Nanobody design against heat shock protein 15

Target, heat shock protein 15: MERIDKWLWAARFFKTRTLAKKMVEQGKIKVDGQKCKPSRNIAIGNHISIKKNDQLWEVKVLQMAEKRGSATIAQTLYEETAESIKNRESAILLSKMEYHSTPKPDKRPTKKQRRDIKSFKSQG

Starting nanobody (each chain numbered sequentially): QVQLQESGGGLVQAGGSLRLSCTTSGRTFSILVVSWFRQAPGEEREFVGAIARLSGDTYYADSVKGRFTISRDNAKNTFYLQMNSLKTEDTAVYYCAALALLPDDPDGKPKEYWGQGTQVTVSS

Computed backbone of the complex, before any changes:
């Protein structure tokens, strides 16, 4: 058993344990579909929902961790669900379809021009 | 880190076929989408197509639809660009690029990793 805030930090979802605790307190984390306190004990097989930087991660706990190791070690602590991965893949492909299917002038638009196009489309 | 290396380029006659490979290493499970681009001398980089790693869904630029096919072999960490009915205007350096989402990234956004490119030359 291990506290959810410690596990999130050890799995490298957050840089510090303090940040992990804050995100749990803000309701960004669910354990088996339920909001929790930073002290919530988790076990192998629990499903963790993590809302981070406009991304939603759904992961299954595979291992407990005593410390925060390398990124390679951290990835062994969980397995992301296929649904979570496919949702992000689909969003990326849709974005590429929209960006590359629009007729373009011979020149690549500047970062400002792309921003202006997005703003115009969202007003519509 | 995700690393990519293209191979399979070379000289081919118009109307012929060529298959490019993009071998990935490092944290390959973090790759969400692999895209192919090409760039002829003095021209802007052009999107060719993309594939979602897990689902296998694809999207192609209009200029290559029906002639090019993107596939992957997840067991080999390799992505393919099959080019059929090649034309002289397909002559370019071809690049693969991977979008990967790593949970420990500081900004939490997908990052793009590029291969070094492989030359494809189509002679008449």
């Amino acid at each position: 058993m291990e506290r959810i805030d410690k596990w999130l930090w050890a799995a490298r979802f957050f840089k510090t344990r303090t940040l992990a605790k804050k995100m749990v307190e803000q309701g960004k984390i669910k354990v088996d579909g339920q909001k929790c306190k930073p002290s919530r004990n988790i076990a192998i097989g629990n499903h963790i929902s993590i809302k981070k930087n406009d991304q939603l991660w759904e992961v299954k706990v595979l291992q407990m961790a005593e410390k925060r190791g390398s990124a390679t070690i951290a990835q062994t602590l969980y397995e992301e669900t296929a649904e979570s991965i496919k949702n992000r893949e689909s969003a990326i492909l849709l974005s590429k379809m929209e960006y590359h299917s629009t007729p373009k002038p011979d020149k690549r638009p500047t970062k400002k021009q792309r921003r202006d196009i997005k703003s115009f489309k969202s007003q519509g | 880190q995700v690393q990519l290396q293209e191979s399979g380029g070379g000289l081919v006659q118009a109307g012929g076929s060529l298959r490019l490979s993009c071998t990935t290493s490092g944290r390959t499970f973090s790759i969400l989408v692999v895209s192919w681009f090409r760039q002829a001398p003095g021209e802007e980089r052009e999107f060719v197509g993309a594939i979602a790693r897990l689902s296998g869904d694809t999207y192609y630029a209009d200029s290559v639809k029906g002639r090019f096919t993107i596939s992957r072999d997840n067991a080999k960490n390799t992505f393919y660009l099959q080019m059929n009915s090649l034309k002289t205007e397909d002559t370019a350096v071809y690049y693969c690029a991977a979008l990967a989402l790593l949970p420990d990234d500081p900004d939490g956004k997908p990052k793009e990793y590029w291969g070094q490119g492989t030359q494809v030359t189509v002679s008449s």

All structures and binding outcomes here were predicted, not measured.

Round 1. A52R/D57T/D107G/G108A made the nanobody a far worse predicted binder. Binder A52 had rested against target E89 and L93, and binder D107 had formed a backbone hydrogen bond with target N53. The variant could not be placed reliably, and no single mutation could be blamed.

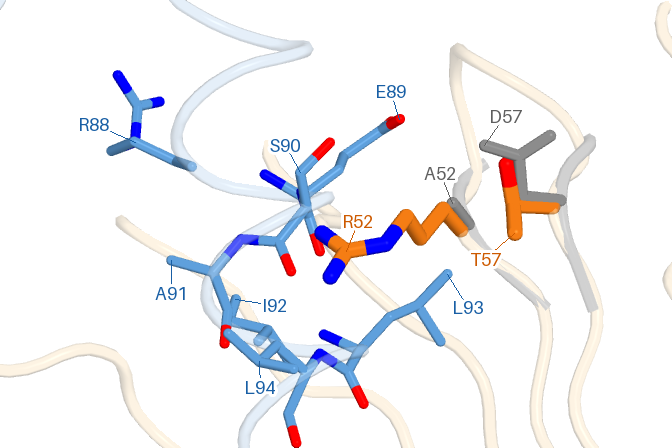
A52R/D57T laid onto the parent pose near target E89 and L93, with old side chains gray, new ones orange and target residues blue. In every panel, a dashed line is a polar contact in that particular model; the discussion ignores those that don't recur across predictions.

Round 2. The binder was altered by V33R/D104W/G108N/E112Q, and its modelled grip loosened greatly. Binder V33 in CDR1 had contacted target I92, L93 and K96, while binder D104 met target R12. No dependable pose remained. Arginine may suit that hydrophobic, lysine-flanked patch poorly, though it was not tested alone.

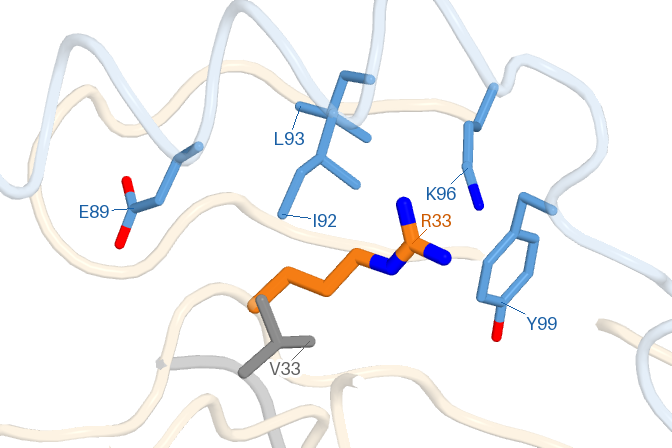
V33R beside target I92, L93 and K96.

Round 3. Predicted affinity for the S55N variant fell sharply. Binder S55 in CDR2 had made a backbone hydrogen bond with target E89, and the variant had no convincing placement. The larger amide may have been hard to accommodate where the loop met the target helix.

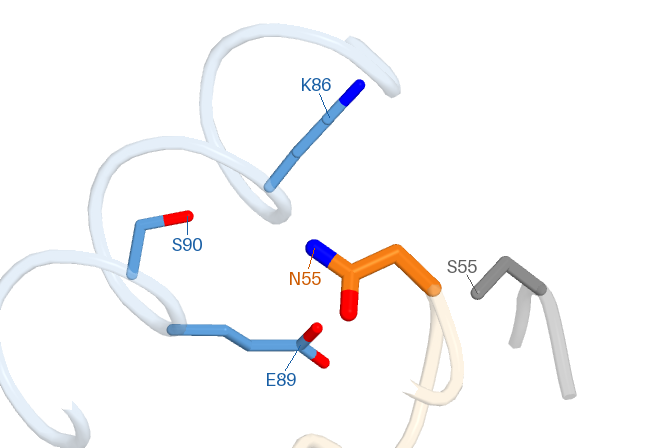
S55N near target K86, E89 and S90.

Round 4. When L99V was introduced into the parent sequence, predicted binding improved. This CDR3 position lay against target I92 both before and after, so the shorter, branched valine perhaps kept the hydrophobic contact with less crowding. L99V was carried forward.

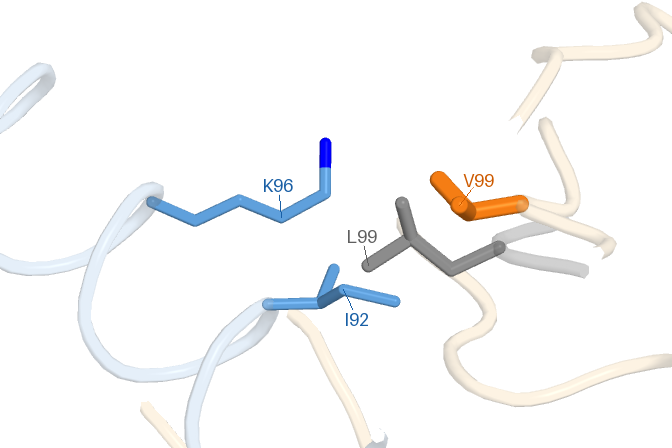
L99V with target I92 and K96.

Round 5. A52G made the design bind far worse in the prediction. Alanine had pressed against target E89, whereas glycine only grazed target E89 and L93. Binder V33 gained contact with target L93 and binder S55 a hydrogen bond to target E89, but these apparently could not offset a missing methyl group or a more flexible loop.

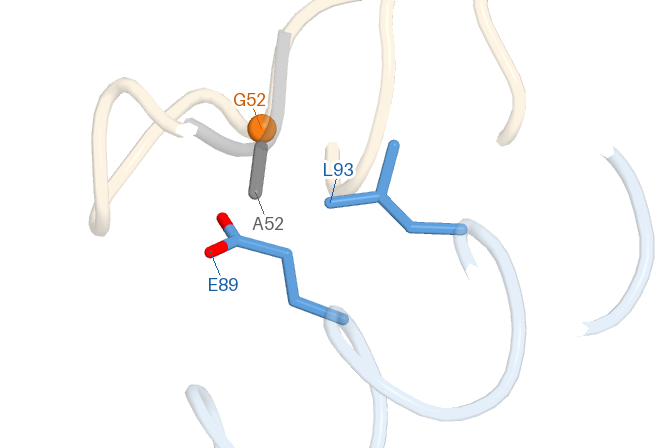
A52G beside target E89 and L93.

Round 6. The binder received A52R alone, which greatly loosened its predicted hold. Alanine's contact with target E89 gave way to an uncertain pose. Arginine can pair with glutamate, but here its bulk probably outweighed any attraction.

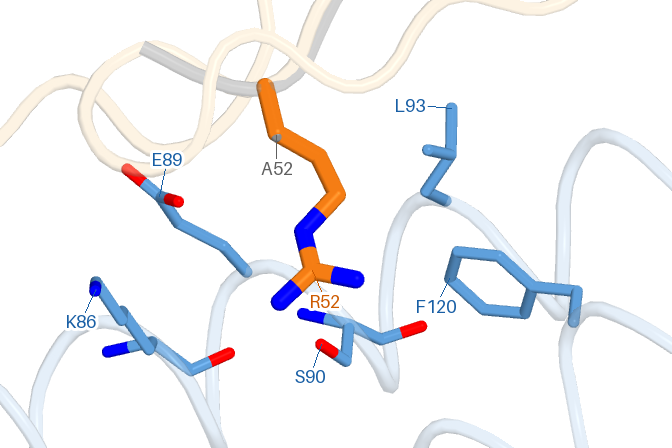
A52R laid onto the parent pose near target E89, S90 and L93.

Round 7. Computed affinity for the A52K variant dropped steeply. With lysine replacing the alanine next to target E89, the complex was again poorly defined. This suggested too little room for a long side chain, even one of complementary charge.

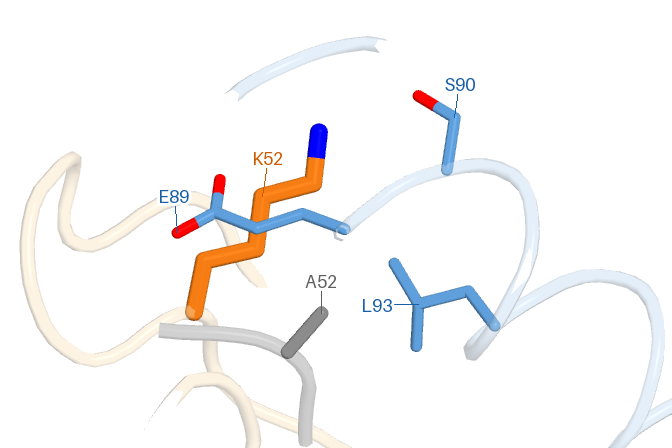
A52K with target E89, S90 and L93.

Round 8. With R53Y/L54R/P103V in the parent sequence, modelled binding weakened. Binder P103 had lain against target F13 and W57, with a backbone hydrogen bond to target K52; in the shifted pose, valine met target A71 instead. Binder Y53 lost the backbone bond to target E89, and binder R54 lacked leucine's contacts with target A82 and K86. Poorer nonpolar packing in either loop could have been responsible.

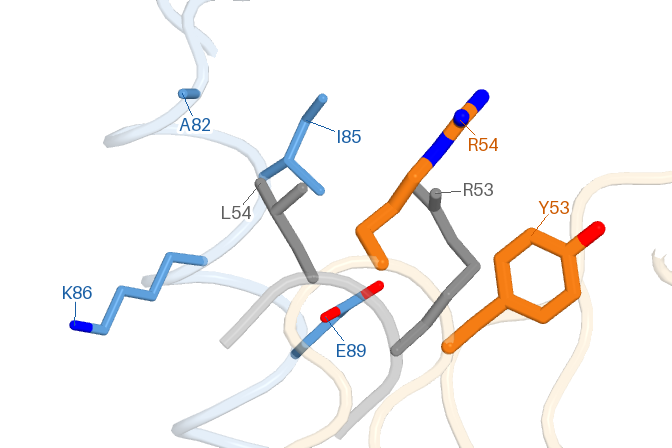
R53Y/L54R near target A82, I85, K86 and E89.

Round 9. L54I/L102F/D107T made the nanobody a better predicted binder. Binder I54 traded packing with target A82 for target E89, keeping target I85, K86 and the backbone bond. Binder F102 only brushed target W57, as leucine had, and binder T107 lost the backbone bond to target N53. Binder V33 gained target L93, while binder F29 left target Q75. A closer fit along the helix was plausible, but no mutation was isolated. All three were carried forward.

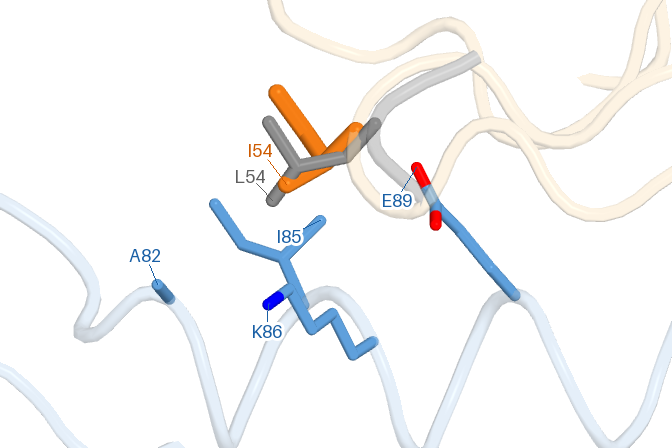
L54I beside target A82, I85, K86 and E89.

Round 10. The binder was changed by R53K/I54L/V99M/G108Q, and its computed grip slackened. Binder K53 and L54 kept their backbone bonds to target E89, and binder M99 still met target I92. However, the pose moved, separating binder L101 from target Q55 and binder P103 from target F13 and K52. New contacts, including binder T107 with target F13, apparently did not compensate.

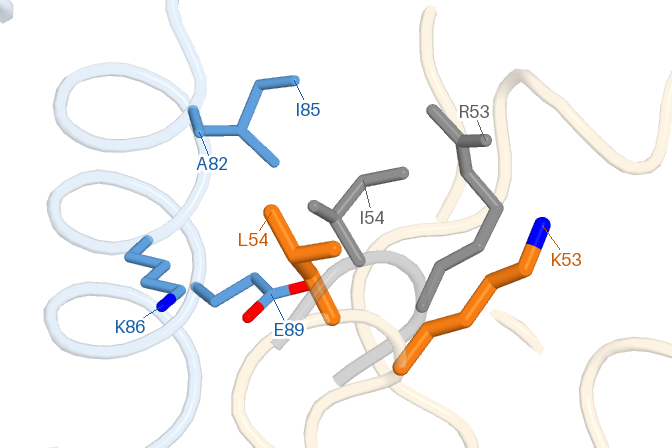
R53K/I54L with target A82, I85, K86 and E89.

Round 11. Predicted affinity for A52S/I54L/V99D/L101V stayed about the same, and the parent sequence was kept. Binder S52 preserved contact with target E89, suggesting that serine was small enough. Binder D99 formed a salt bridge with target K96, which lost its bonds to binder S35 and E112. Binder V101 retained target W57 but not Q55 or R88. Gains and losses may have cancelled.

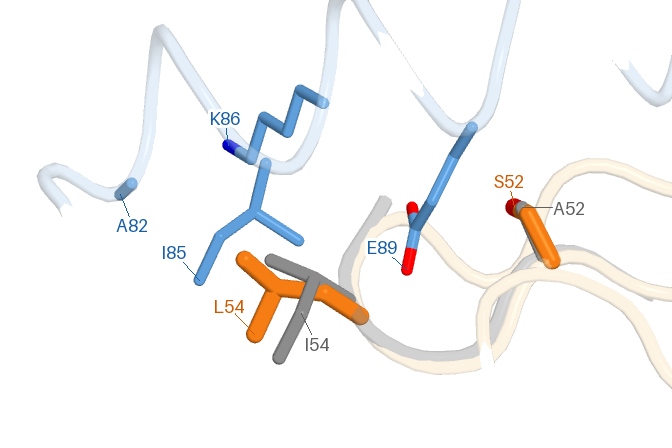
A52S/I54L near target I85, K86 and E89.

Round 12. When V33H/S55K/P110T entered the parent sequence, predicted binding was greatly weakened. Of target I92, L93 and K96, binder H33 held only L93. Binder K55 exchanged packing with target K86 for a hydrogen bond to target S90. The pose shifted, and binder V99 came away from target I92. Polar replacements seemed a poor match for this nonpolar helix face, though their effects were not separated.

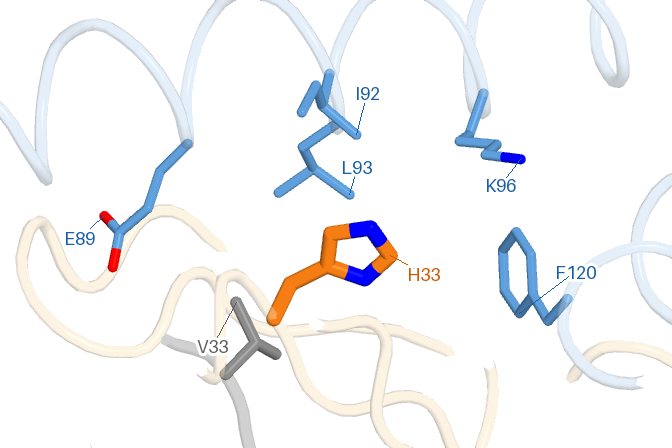
V33H beside target I92, L93 and K96.

Round 13. A50I/A52H/P103I made modelled binding far worse. Binder A50 had been marginally in touch with target L93 and K96, binder A52 against target E89, and binder P103 against target F13 and W57. No trustworthy pose emerged. Crowding at the helix and loss of proline's rigidity were both possible causes.

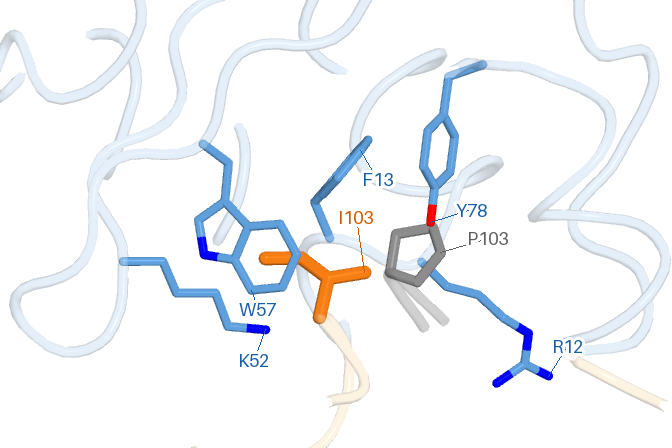
P103I with target F13, K52 and W57.

Round 14. The binder was altered by A52Y/Y59H/V99D, leaving its expected grip much looser. The replaced residues had contacted target E89, M97 and I92, respectively, and the variant found no well-defined position. The large tyrosine was a likely contributor, given the earlier bulky substitutions at binder position 52.

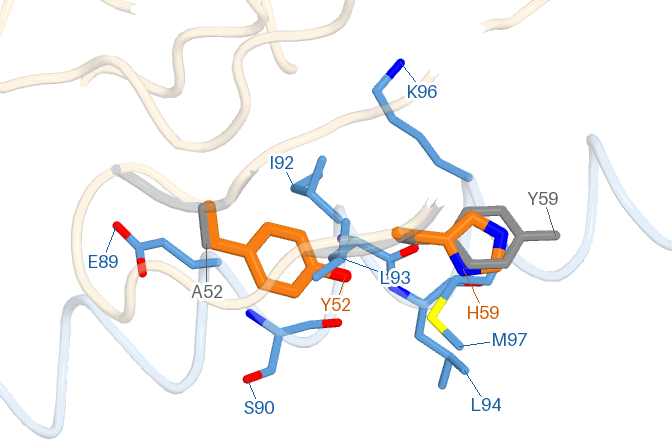
A52Y/Y59H laid onto the parent pose near target E89, L93 and M97.

Round 15. Computed affinity for D57S/L101A/F102G/D104S went down sharply. Binder A101 lost leucine's packing with target Q55, W57 and R88, binder G102 made no lasting contact, and binder S104 left target R12. The unchanged binder P103 also lost target F13 and K52. Trimming CDR3 probably removed both contact surface and support for the loop's shape.

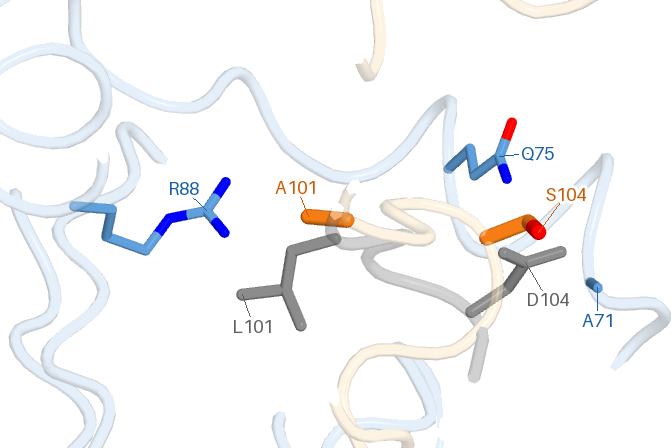
L101A/D104S near target A71, Q75 and R88, with the parent binder laid onto the new pose.

Round 16. When I54L/D57S/T107D was introduced, predicted binding was essentially unchanged, and the parent sequence stayed. Binder L54 packed with target A82 in place of E89, while binder positions 57 and 107 remained peripheral. Binder E112 lost its salt bridge to target K96. Either leucine or isoleucine appeared to suit position 54.

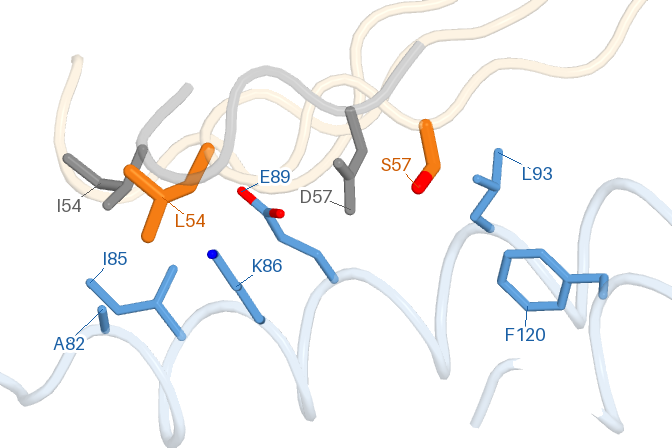
I54L/D57S with target A82, I85, E89 and L93.

Round 17. V99D/L101F/T107D made the design a worse predicted binder. Binder D99 again replaced binder E112 as the salt-bridge partner of target K96. Binder F101 kept target W57 but lost target Q55 and R88. Valine had lost the same contacts in round 11 without an overall penalty, so the contacts did not fully explain the decline.

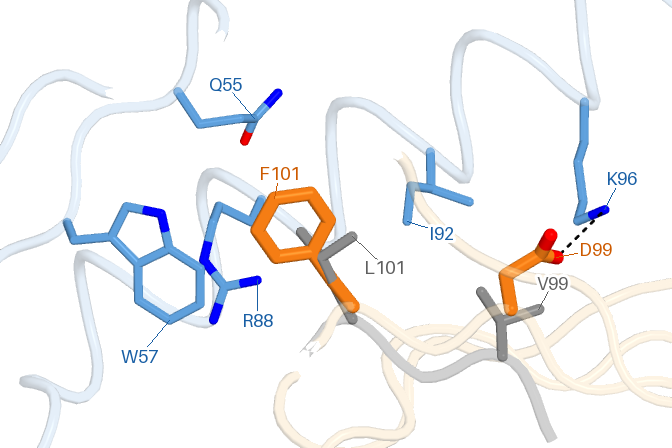
V99D/L101F near target W57, R88, I92 and K96.

Round 18. The binder received V33I/V99D/P110Y/E112F, and its modelled grip tightened. Binder I33 added target E89 to valine's contacts. Binder Y110 kept target I92, reached target R88 and hydrogen-bonded to target Q55. Binder D99 formed a salt bridge with target K96, which binder F112 only skimmed and binder S35 no longer bonded. Since V99D had appeared earlier without a gain, the added packing plausibly helped, but no mutation was isolated. All four were kept.

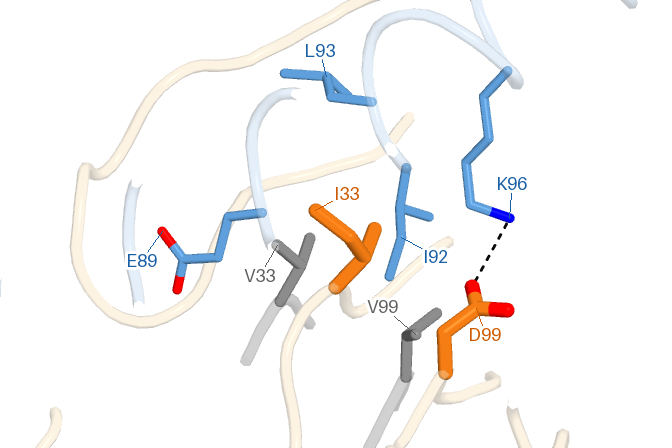
V33I/V99D beside target E89, I92, L93 and K96.

The best design came from round 18. It carried V33I/L54I/L99D/L102F/D107T/P110Y/E112F relative to the start and was predicted to bind far better.

Final sequence: QVQLQESGGGLVQAGGSLRLSCTTSGRTFSILIVSWFRQAPGEEREFVGAIARISGDTYYADSVKGRFTISRDNAKNTFYLQMNSLKTEDTAVYYCAADALFPDDPTGKYKFYWGQGTQVTVSS

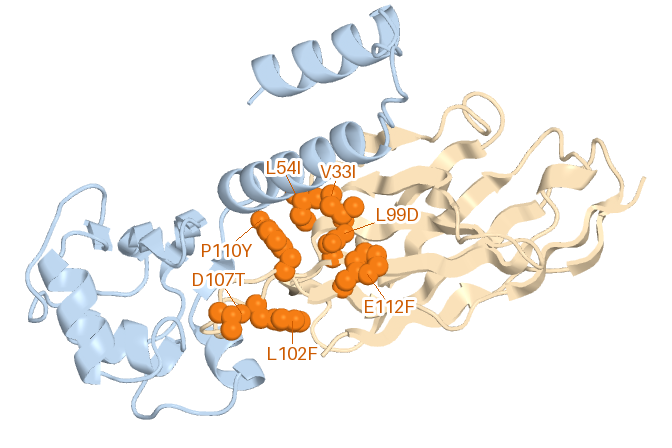
The final complex, with the target pale blue, the binder pale orange and side chains that differ from the start as orange spheres.

The predictions favored a binder that fitted closely along the target helix bearing I85, E89, I92, L93 and K96. That meant valine or isoleucine at binder position 33, alanine at 52 (serine was tolerated in combination), isoleucine or leucine at 54, and serine at 55, with backbone hydrogen bonds between CDR2 and target E89.

In CDR3, they favored keeping binder L101, P103 and D104 against the target patch around W57, F13 and R12. Binder position 99 did well with valine beside target I92, or with aspartate paired to target K96 when accompanied by binder I33, Y110 and F112.

They disfavored glycine or bulky residues at binder position 52 and asparagine at 55. On the less direct evidence of combined mutations, they also argued against large polar residues at 33, replacing P103, and stripping side chains from the middle of CDR3.